How does a nanobody grip a surface where greasy side chains lie among charged ones? This site, on a DUF1573 domain-containing protein from Sandaracinus amylolyticus, mixes methionine, leucine, valine and proline with arginines and glutamates. A binder has to cover the nonpolar groups without stranding a charge away from water.

The target sequence: MKGMHRRAALLTVLALSLSASIAHADLVPSPPPLLTIRGQDSMVTTNTGAPTHAFFTLHNGGSVPVQVRIEALVCLLPNMRLPLTVRAVLVDSRDAGRTIAVAPGQDVPIEVLFDGLSEEAARGSSWSFELRADVRGERDGRVHATSTVRRGIRHPIRHAR

The starting nanobody: QVQLQESGGGLVQPGGSLRLSCAASGSLSDDSYMGWYRQVPGKERELVATINNNGNTLFADSARGRFTISRGNAKNTVYLQMNNLKPEDTAVYYCWSMDFERDWEMTWGQGTQVTVSS

Structure prediction before any mutation:
Amino acid sequence: MKGMHRRAALLTVLALSLSASIAHADLVPSPPPLLTIRGQDSMVTTNTGAPTHAFFTLHNGGSVPVQVRIEALVCLLPNMRLPLTVRAVLVDSRDAGRTIAVAPGQDVPIEVLFDGLSEEAARGSSWSFELRADVRGERDGRVHATSTVRRGIRHPIRHAR
Amino acid sequence: QVQLQESGGGLVQPGGSLRLSCAASGSLSDDSYMGWYRQVPGKERELVATINNNGNTLFADSARGRFTISRGNAKNTVYLQMNNLKPEDTAVYYCWSMDFERDWEMTWGQGTQVTVSS
Repeated sequence: MKGMHRRAALLTVLALSLSASIAHADLVPSPPPLLTIRGQDSMVTTNTGAPTHAFFTLHNGGSVPVQVRIEALVCLLPNMRLPLTVRAVLVDSRDAGRTIAVAPGQDVPIEVLFDGLSEEAARGSSWSFELRADVRGERDGRVHATSTVRRGIRHPIRHAR
Repeated sequence: QVQLQESGGGLVQPGGSLRLSCAASGSLSDDSYMGWYRQVPGKERELVATINNNGNTLFADSARGRFTISRGNAKNTVYLQMNNLKPEDTAVYYCWSMDFERDWEMTWGQGTQVTVSS
């Protein structure tokens, strides 16, 4: 079996107030951004080492356009959080840069390309990646989500030899 | 936002040693990571080593056994001791940090050149 399958995950982020000119307003937590990120599970089927891509979907649940700036990608390991270098963020297979506009009600699938996954971590069979982003628009704030990449099971080739 | 200052790069013969240092301009929290990436001319940047505030470390295979990473007592300085250097270790070495209590993204130094040549 050489095929790959993807799965999705969802995560919710709380954000802090951007501005309160009244001291009483500073005591109330700001509502979270209406932009959310959902992780998309995926698989690697090659014997070439670590994954180099992670997949997410941006969803704008608000009523105005927002800007989403991709800030960090972090590989989650049992005893270590390993920040990775983001090389590119692809939208429709094109590099969209680190700031992505998302229209009201729009889903924007993104592919995050990265370097920096250590050779030790690359020997695993499953990797979790936390994407961190900043949202500017209707409700400013920080959002994050986790995507999981799994190594597909390599089937032994059944040969007469 | 801290700023990172590397030092300790230079020219060394194969089999030699160098000690790289990196200092952050301010305090890092108890949930902070520091480390080193390197970039060989014409190639992609790669991780060399990382250390968190609790002393947990992670190394690239090419560095394991030859390099050690440590953190200063004030927790805002990281050191990379590089022993038994080889020509393939020639690169620009970048210090980085990420303070998960305060930062949403990685912070990078400007880089220091290490050249291993006979």

All structures and binding effects here are computed, and none is measured. Residues are numbered sequentially along each chain, without an antibody numbering scheme. Each step makes one or more substitutions in the template, the best nanobody so far, and is compared with it.

Phe100, in the binder's CDR3, packs against the target's Val74, Arg81, Pro83 and Arg132. What does Phe100Ile do? Predicted binding is far weaker, and no reliable pose emerges. Isoleucine is also hydrophobic, but probably cannot span these residues as a flat ring does.

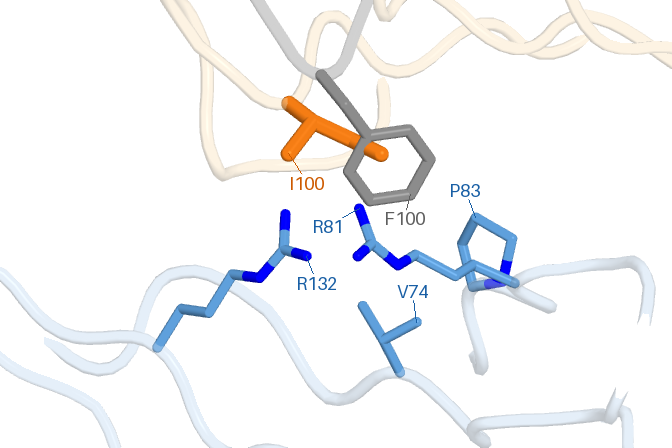
Phe100Ile near target Val74, Arg81, Pro83 and Arg132, with the old side chain gray, the new one orange and target residues blue. The close-ups each come from a single predicted structure, whose polar contacts are dashed; the text follows the consensus of the predictions, so the two can differ.

Tyr33 in CDR1 lies against target Met80 and Arg81, hydrogen-bonding to the latter's backbone; Leu58 in CDR2 touches Met80; Glu101 in CDR3 has no steady partner. How do Tyr33Asp, Leu58Ala and Glu101Leu fare together? The variant ranks worse, and its placement is uncertain. Less cover for Met80 is a plausible cause, though no substitution is isolated.

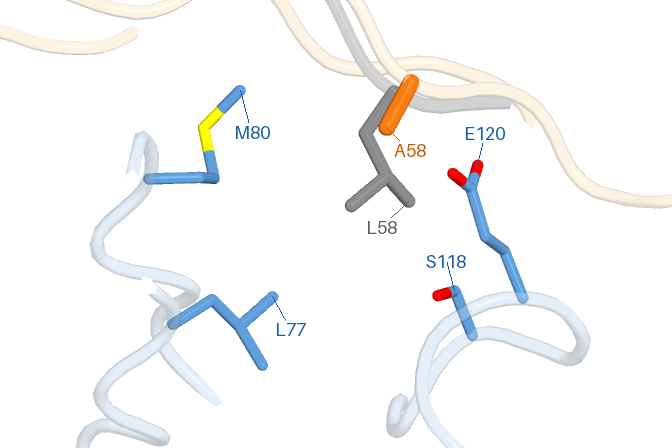
Leu58Ala, overlaid on the template's pose, with target Leu77, Met80, Ser118 and Glu120.

Met106 in CDR3 rests on target Pro83. What follows from Met106Trp? Computed binding goes down sharply, with no dependable pose. The rigid double ring may be too bulky for this spot.

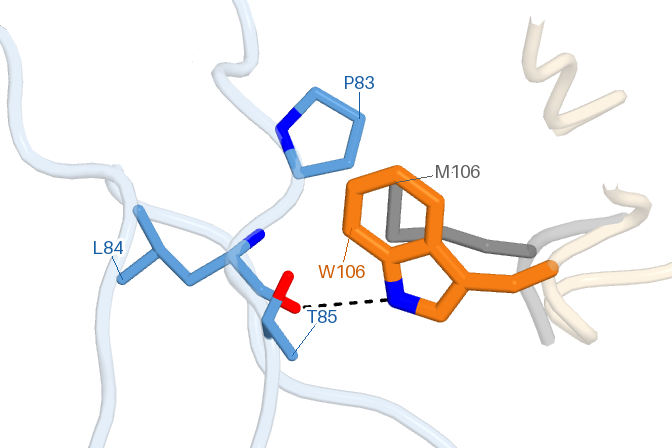
Met106Trp beside target Pro83, Leu84 and Thr85.

What about Tyr33Leu, Asn56Gly and Glu105Asp? Tyr33 bonds to the target backbone at Arg81, CDR2's Asn56 does so at Asn79, and CDR3's Glu105 touches the like-charged target Glu71. The set is predicted to be very damaging, and the model cannot place it reliably. Removing those hydrogen-bonding side chains may contribute, while aspartate keeps the negative charge.

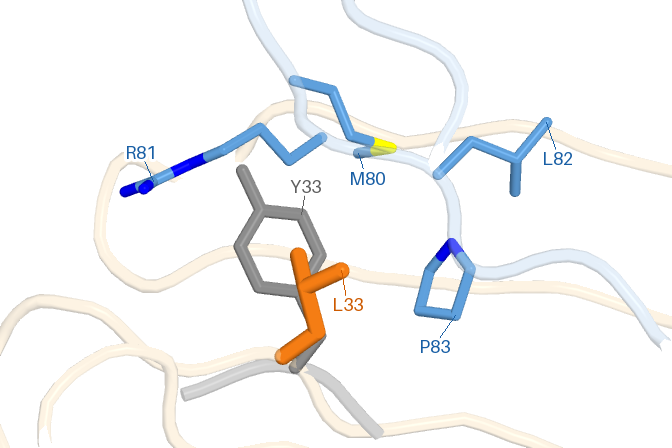
Tyr33Leu with target Met80, Arg81, Leu82 and Pro83.

Ile51 in CDR2 makes no lasting contact, while Leu58 touches target Met80 and Met106 touches target Pro83. What comes of Ile51Val, Leu58Val and Met106Phe? This variant ranks better and becomes the template. Val51 stays out of contact, Val58 still meets Met80, and Phe106 extends along target Pro83, Leu84 and Thr85. Elsewhere, binder Glu105 gains a salt bridge to target Arg69, and binder Tyr37 loses its hydrogen bond to the Pro83 backbone. Wider coverage by a ring smaller than tryptophan's may explain the gain, but the three substitutions share the credit.

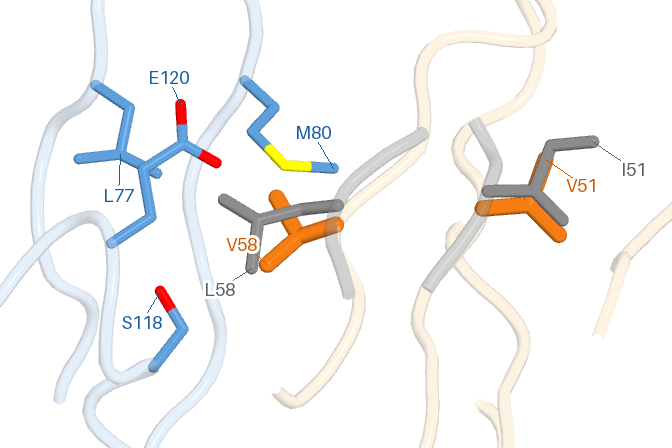
Leu58Val and Ile51Val, with target Leu77, Met80, Ser118 and Glu120.

Asp31 in CDR1 forms a salt bridge with target Arg81, and both Tyr33 and Phe100 pack against that arginine and Pro83. How does the template respond to Asp31Leu, Tyr33Thr and Phe100Tyr? Predicted binding is much weaker, without a credible pose. Altering so much around Arg81, including its charge partner, is the likely trouble.

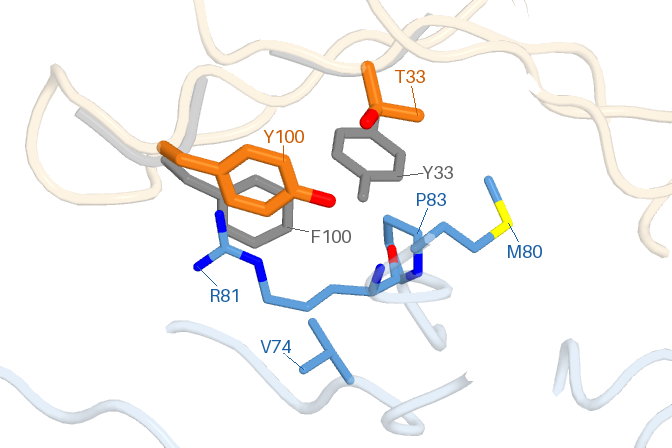
Phe100Tyr and Tyr33Thr, overlaid on the template's pose, with target Val74, Met80, Arg81 and Pro83.

Asp103 in CDR3 only grazes target Arg142. What is the effect of Asp103Thr? It ranks far worse, and no arrangement is predicted with confidence. So faint a contact does not explain this; in this template, aspartate may help shape the loop.

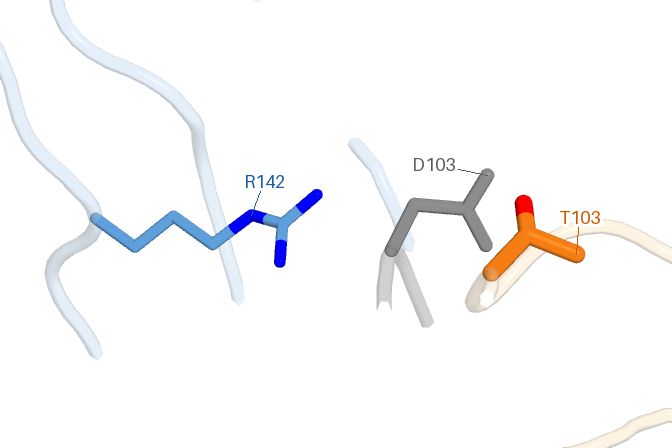
Asp103Thr near target Arg142.

Val58 touches target Met80, neighboring Phe59 brushes target Ser118, and Phe106 covers the target from Pro83 to Thr85. Where do Val58Ile, Phe59Tyr and Phe106Leu lead? Computed binding drops steeply and the pose is unresolved. Each looks conservative, though losing the ring at 106 could cost packing; the blame cannot be divided.

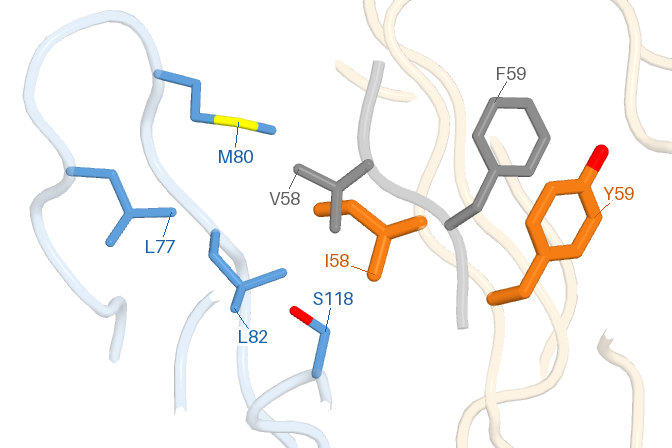
Val58Ile and Phe59Tyr with target Leu77, Met80, Leu82 and Ser118.

How do Asn56Gly, Arg102Pro and Glu105Gln act together? Asn56 bonds to the backbone of target Asn79, the CDR3 backbone at Arg102 bonds to target Arg142, and Glu105 pairs with target Arg69 while lying near Glu71. The combination ranks much worse, with no trustworthy pose. Proline lacks a backbone NH and constrains the loop, and glycine cannot replace asparagine's hydrogen bond, so either could be responsible.

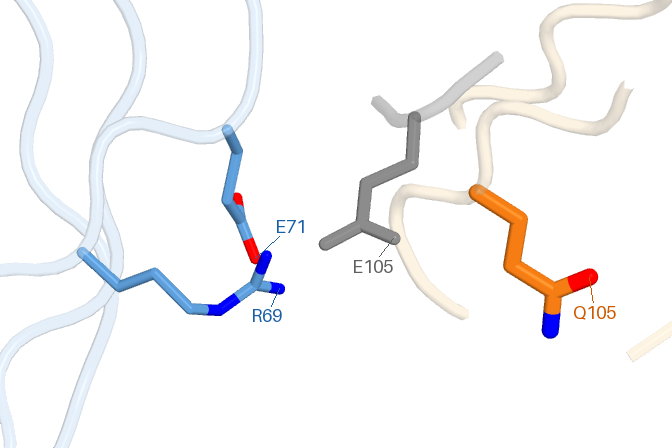
Glu105Gln, overlaid on the template's pose, with target Arg69 and Glu71.

Val58 meets target Met80, Phe100 meets target Val74, Arg81 and Pro83, and Glu105 pairs with target Arg69. What happens with Val58Arg, Phe100Leu and Glu105Gly? They are predicted to be severely damaging, leaving the binding geometry in doubt. A charge beside Met80 and the missing ring at 100 are both suspects, and the result says little about glycine alone.

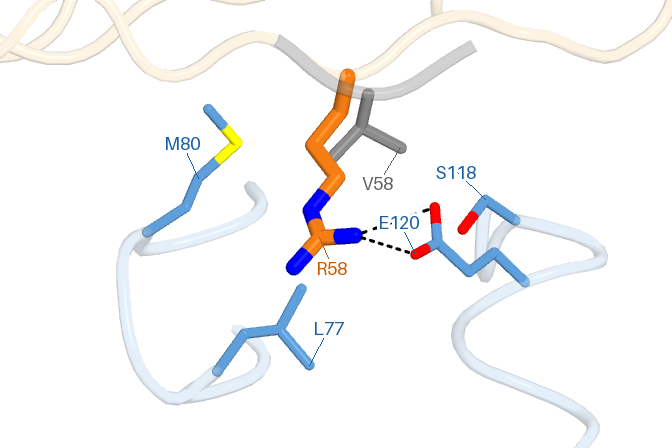
Val58Arg with target Leu77, Met80, Ser118 and Glu120.

Asn52 in CDR2 hydrogen-bonds to the backbone of target Asn79 and touches Met80. What does Asn52Phe bring? Predicted binding is far weaker, and the model settles on no convincing pose. A large ring probably crowds a space suited to a small polar side chain.

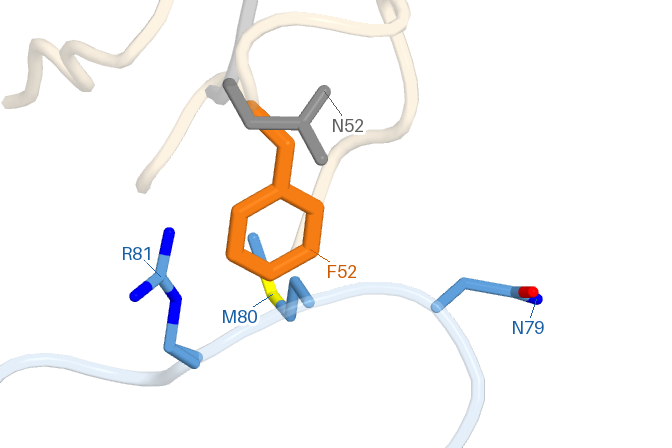
Asn52Phe, overlaid on the template's pose, with target Asn79, Met80 and Arg81.

Met98 in CDR3 packs against target Pro83. How does Met98Phe compare? Computed binding goes up, and the substitution is carried forward. Phe98 keeps the same partner, while some contacts elsewhere disappear, including the salt bridge from binder Asp61 to target Arg123. Aromatic faces often stack well on proline, so a better fit is the likely reason.

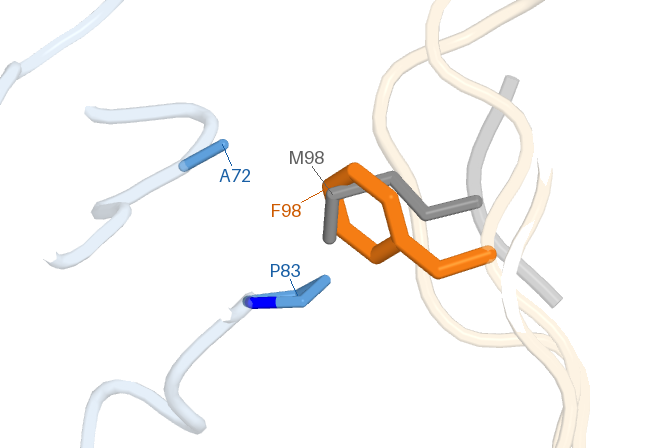
Met98Phe with target Ala72 and Pro83.

By now Glu105 has no steady contact with the target. What does Glu105Gly do by itself? It is predicted to be advantageous and joins the template. Gly105 just grazes target Ala72. Binder Trp96 now meets target Pro83, Phe100 regains target Arg132, and binder Trp104 trades target Ala72 and Val74 for Glu71. Glycine may let CDR3 resettle while removing a negative charge from the neighborhood of Glu71.

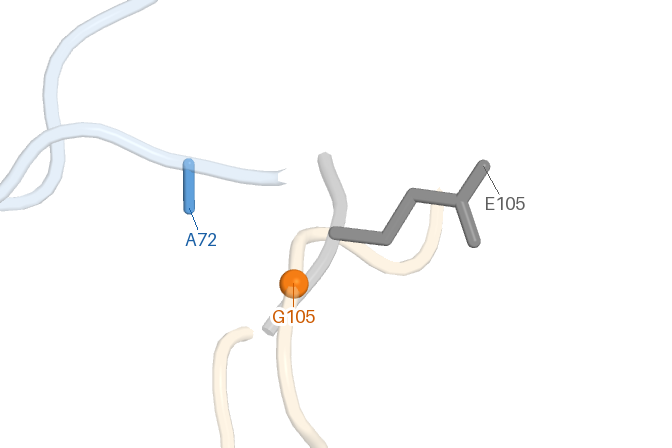
Glu105Gly beside target Ala72.

Tyr33 still packs against target Met80 and Arg81 and bonds to the Arg81 backbone, Asn54 in CDR2 has no regular partner, and Asp103 skims target Arg132. What results from Tyr33Val, Asn54Gly and Asp103Thr? Predicted binding is stronger, and all three are kept. Val33 packs on target Pro83 instead, Gly54 makes no steady contact, and Thr103 still skims Arg132. Binder Asn52 and Asn56 gain packing against target Met80 and Asn79, respectively, although binder Arg45 comes near the like-charged target Arg98. CDR2 may sit more snugly, but no substitution can be singled out. Tyrosine's hydrogen bond is evidently dispensable here, and the earlier cost of Asp103Thr appears to depend on its context.

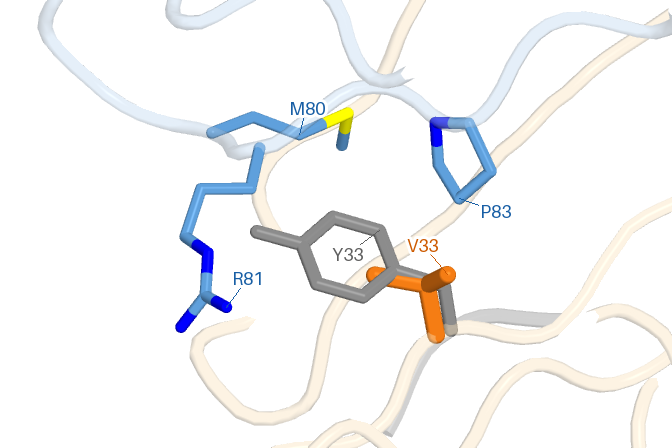
Tyr33Val with target Met80, Arg81 and Pro83.

Asn53 in CDR2 makes no lasting contact with the target. What does Asn53Ser change? It is predicted to be tolerated, ranking about the same, and the template stays as it is. Serine finds no partner either, which probably accounts for the tie.

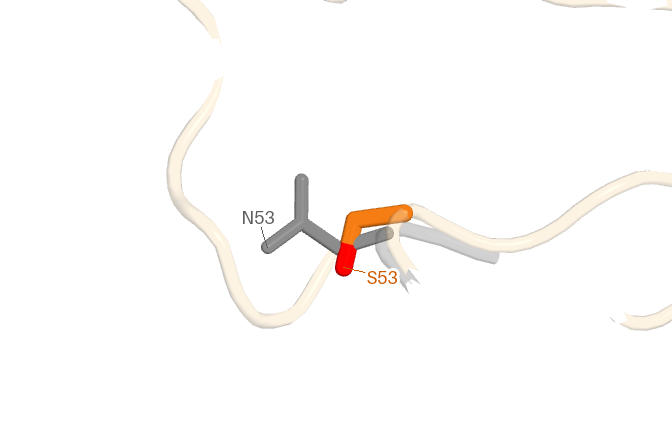
Asn53Ser, with no target residue close enough to be drawn.

Phe100 sits against target Val74, Arg81, Pro83 and Arg132. How does Phe100Lys fare there? Computed binding falls heavily, and no pose is well supported. Lysine gives up the ring and would probably be repelled by the flanking arginines.

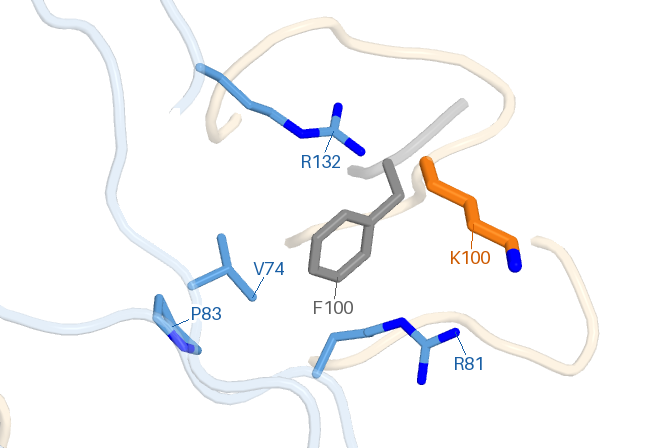
Phe100Lys among target Val74, Arg81, Pro83 and Arg132.

And Phe100Leu alone, replacing the ring that touches those same target residues? It ranks far worse, though a pose is still predicted. Leu100 packs against Val74 and Arg81 and makes a backbone hydrogen bond to Arg132, but no longer packs on Pro83 or Arg132. Together with isoleucine, this suggests that the position needs aromatic shape as well as hydrophobicity.

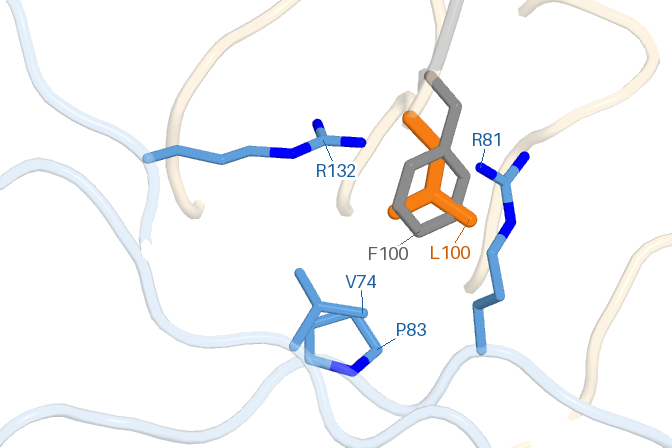
Phe100Leu among target Val74, Arg81, Pro83 and Arg132.

Asp31 pairs with target Arg81, and Phe100 and Phe106 both touch target Pro83. What is the outcome of Asp31Tyr, Phe100Tyr and Phe106Asn? Predicted binding is much weaker, with no secure placement. Losing both the salt bridge and the ring at 106 could suffice, so tyrosine at 100 cannot be judged separately.

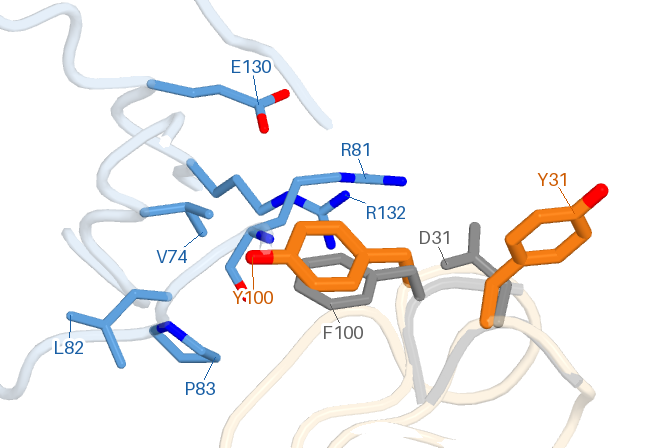
Phe100Tyr and Asp31Tyr, overlaid on the template's pose, with target Val74, Arg81, Leu82, Pro83, Glu130 and Arg132.

The best design overall carries Tyr33Val, Ile51Val, Asn54Gly, Leu58Val, Met98Phe, Asp103Thr, Glu105Gly and Met106Phe. It ranks far better than the starting nanobody, and its interface is predicted with confidence.

Its sequence: QVQLQESGGGLVQPGGSLRLSCAASGSLSDDSVMGWYRQVPGKERELVATVNNGGNTVFADSARGRFTISRGNAKNTVYLQMNNLKPEDTAVYYCWSFDFERTWGFTWGQGTQVTVSS

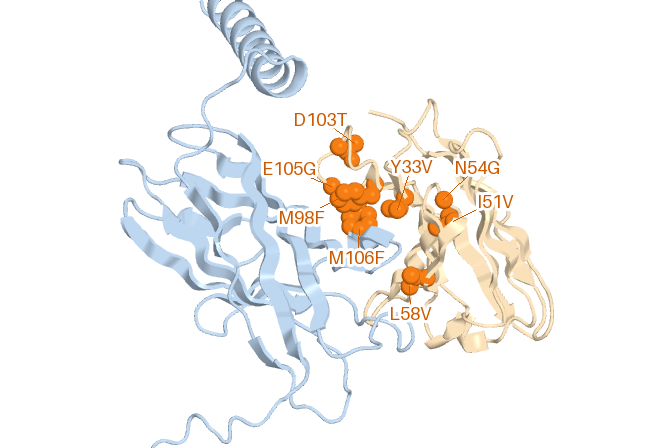
The whole final complex, with the target pale blue, the binder pale orange and side chains that differ from the start as orange spheres.

What, then, does this target want? The predictions favor a nonpolar cluster around target Pro83, built from binder Val33, Trp96, Phe98, Phe100 and Phe106. Phenylalanine has the clearest support at 100, where it also reaches target Val74, Arg81 and Arg132, and at 98, where it outranks methionine. Binder Trp104, never varied, packs against target Glu71, Arg132, Ala133, Arg142 and His144.

Around that cluster, the favored design has compact side chains, Thr50 and Val58, against target Met80 and Leu82, asparagines at 52 and 56 bonding to the target's Asn79 backbone, and an acid at 31 paired with target Arg81. Glycine is preferred to glutamate at 105 once that acid has no partner.

The predictions argue against aliphatic or positive side chains at binder position 100, tryptophan at 106 and phenylalanine at 52. They also caution against discarding a substitution for good, since both Glu105Gly and Asp103Thr appear in much lower-ranked variants before entering the best design.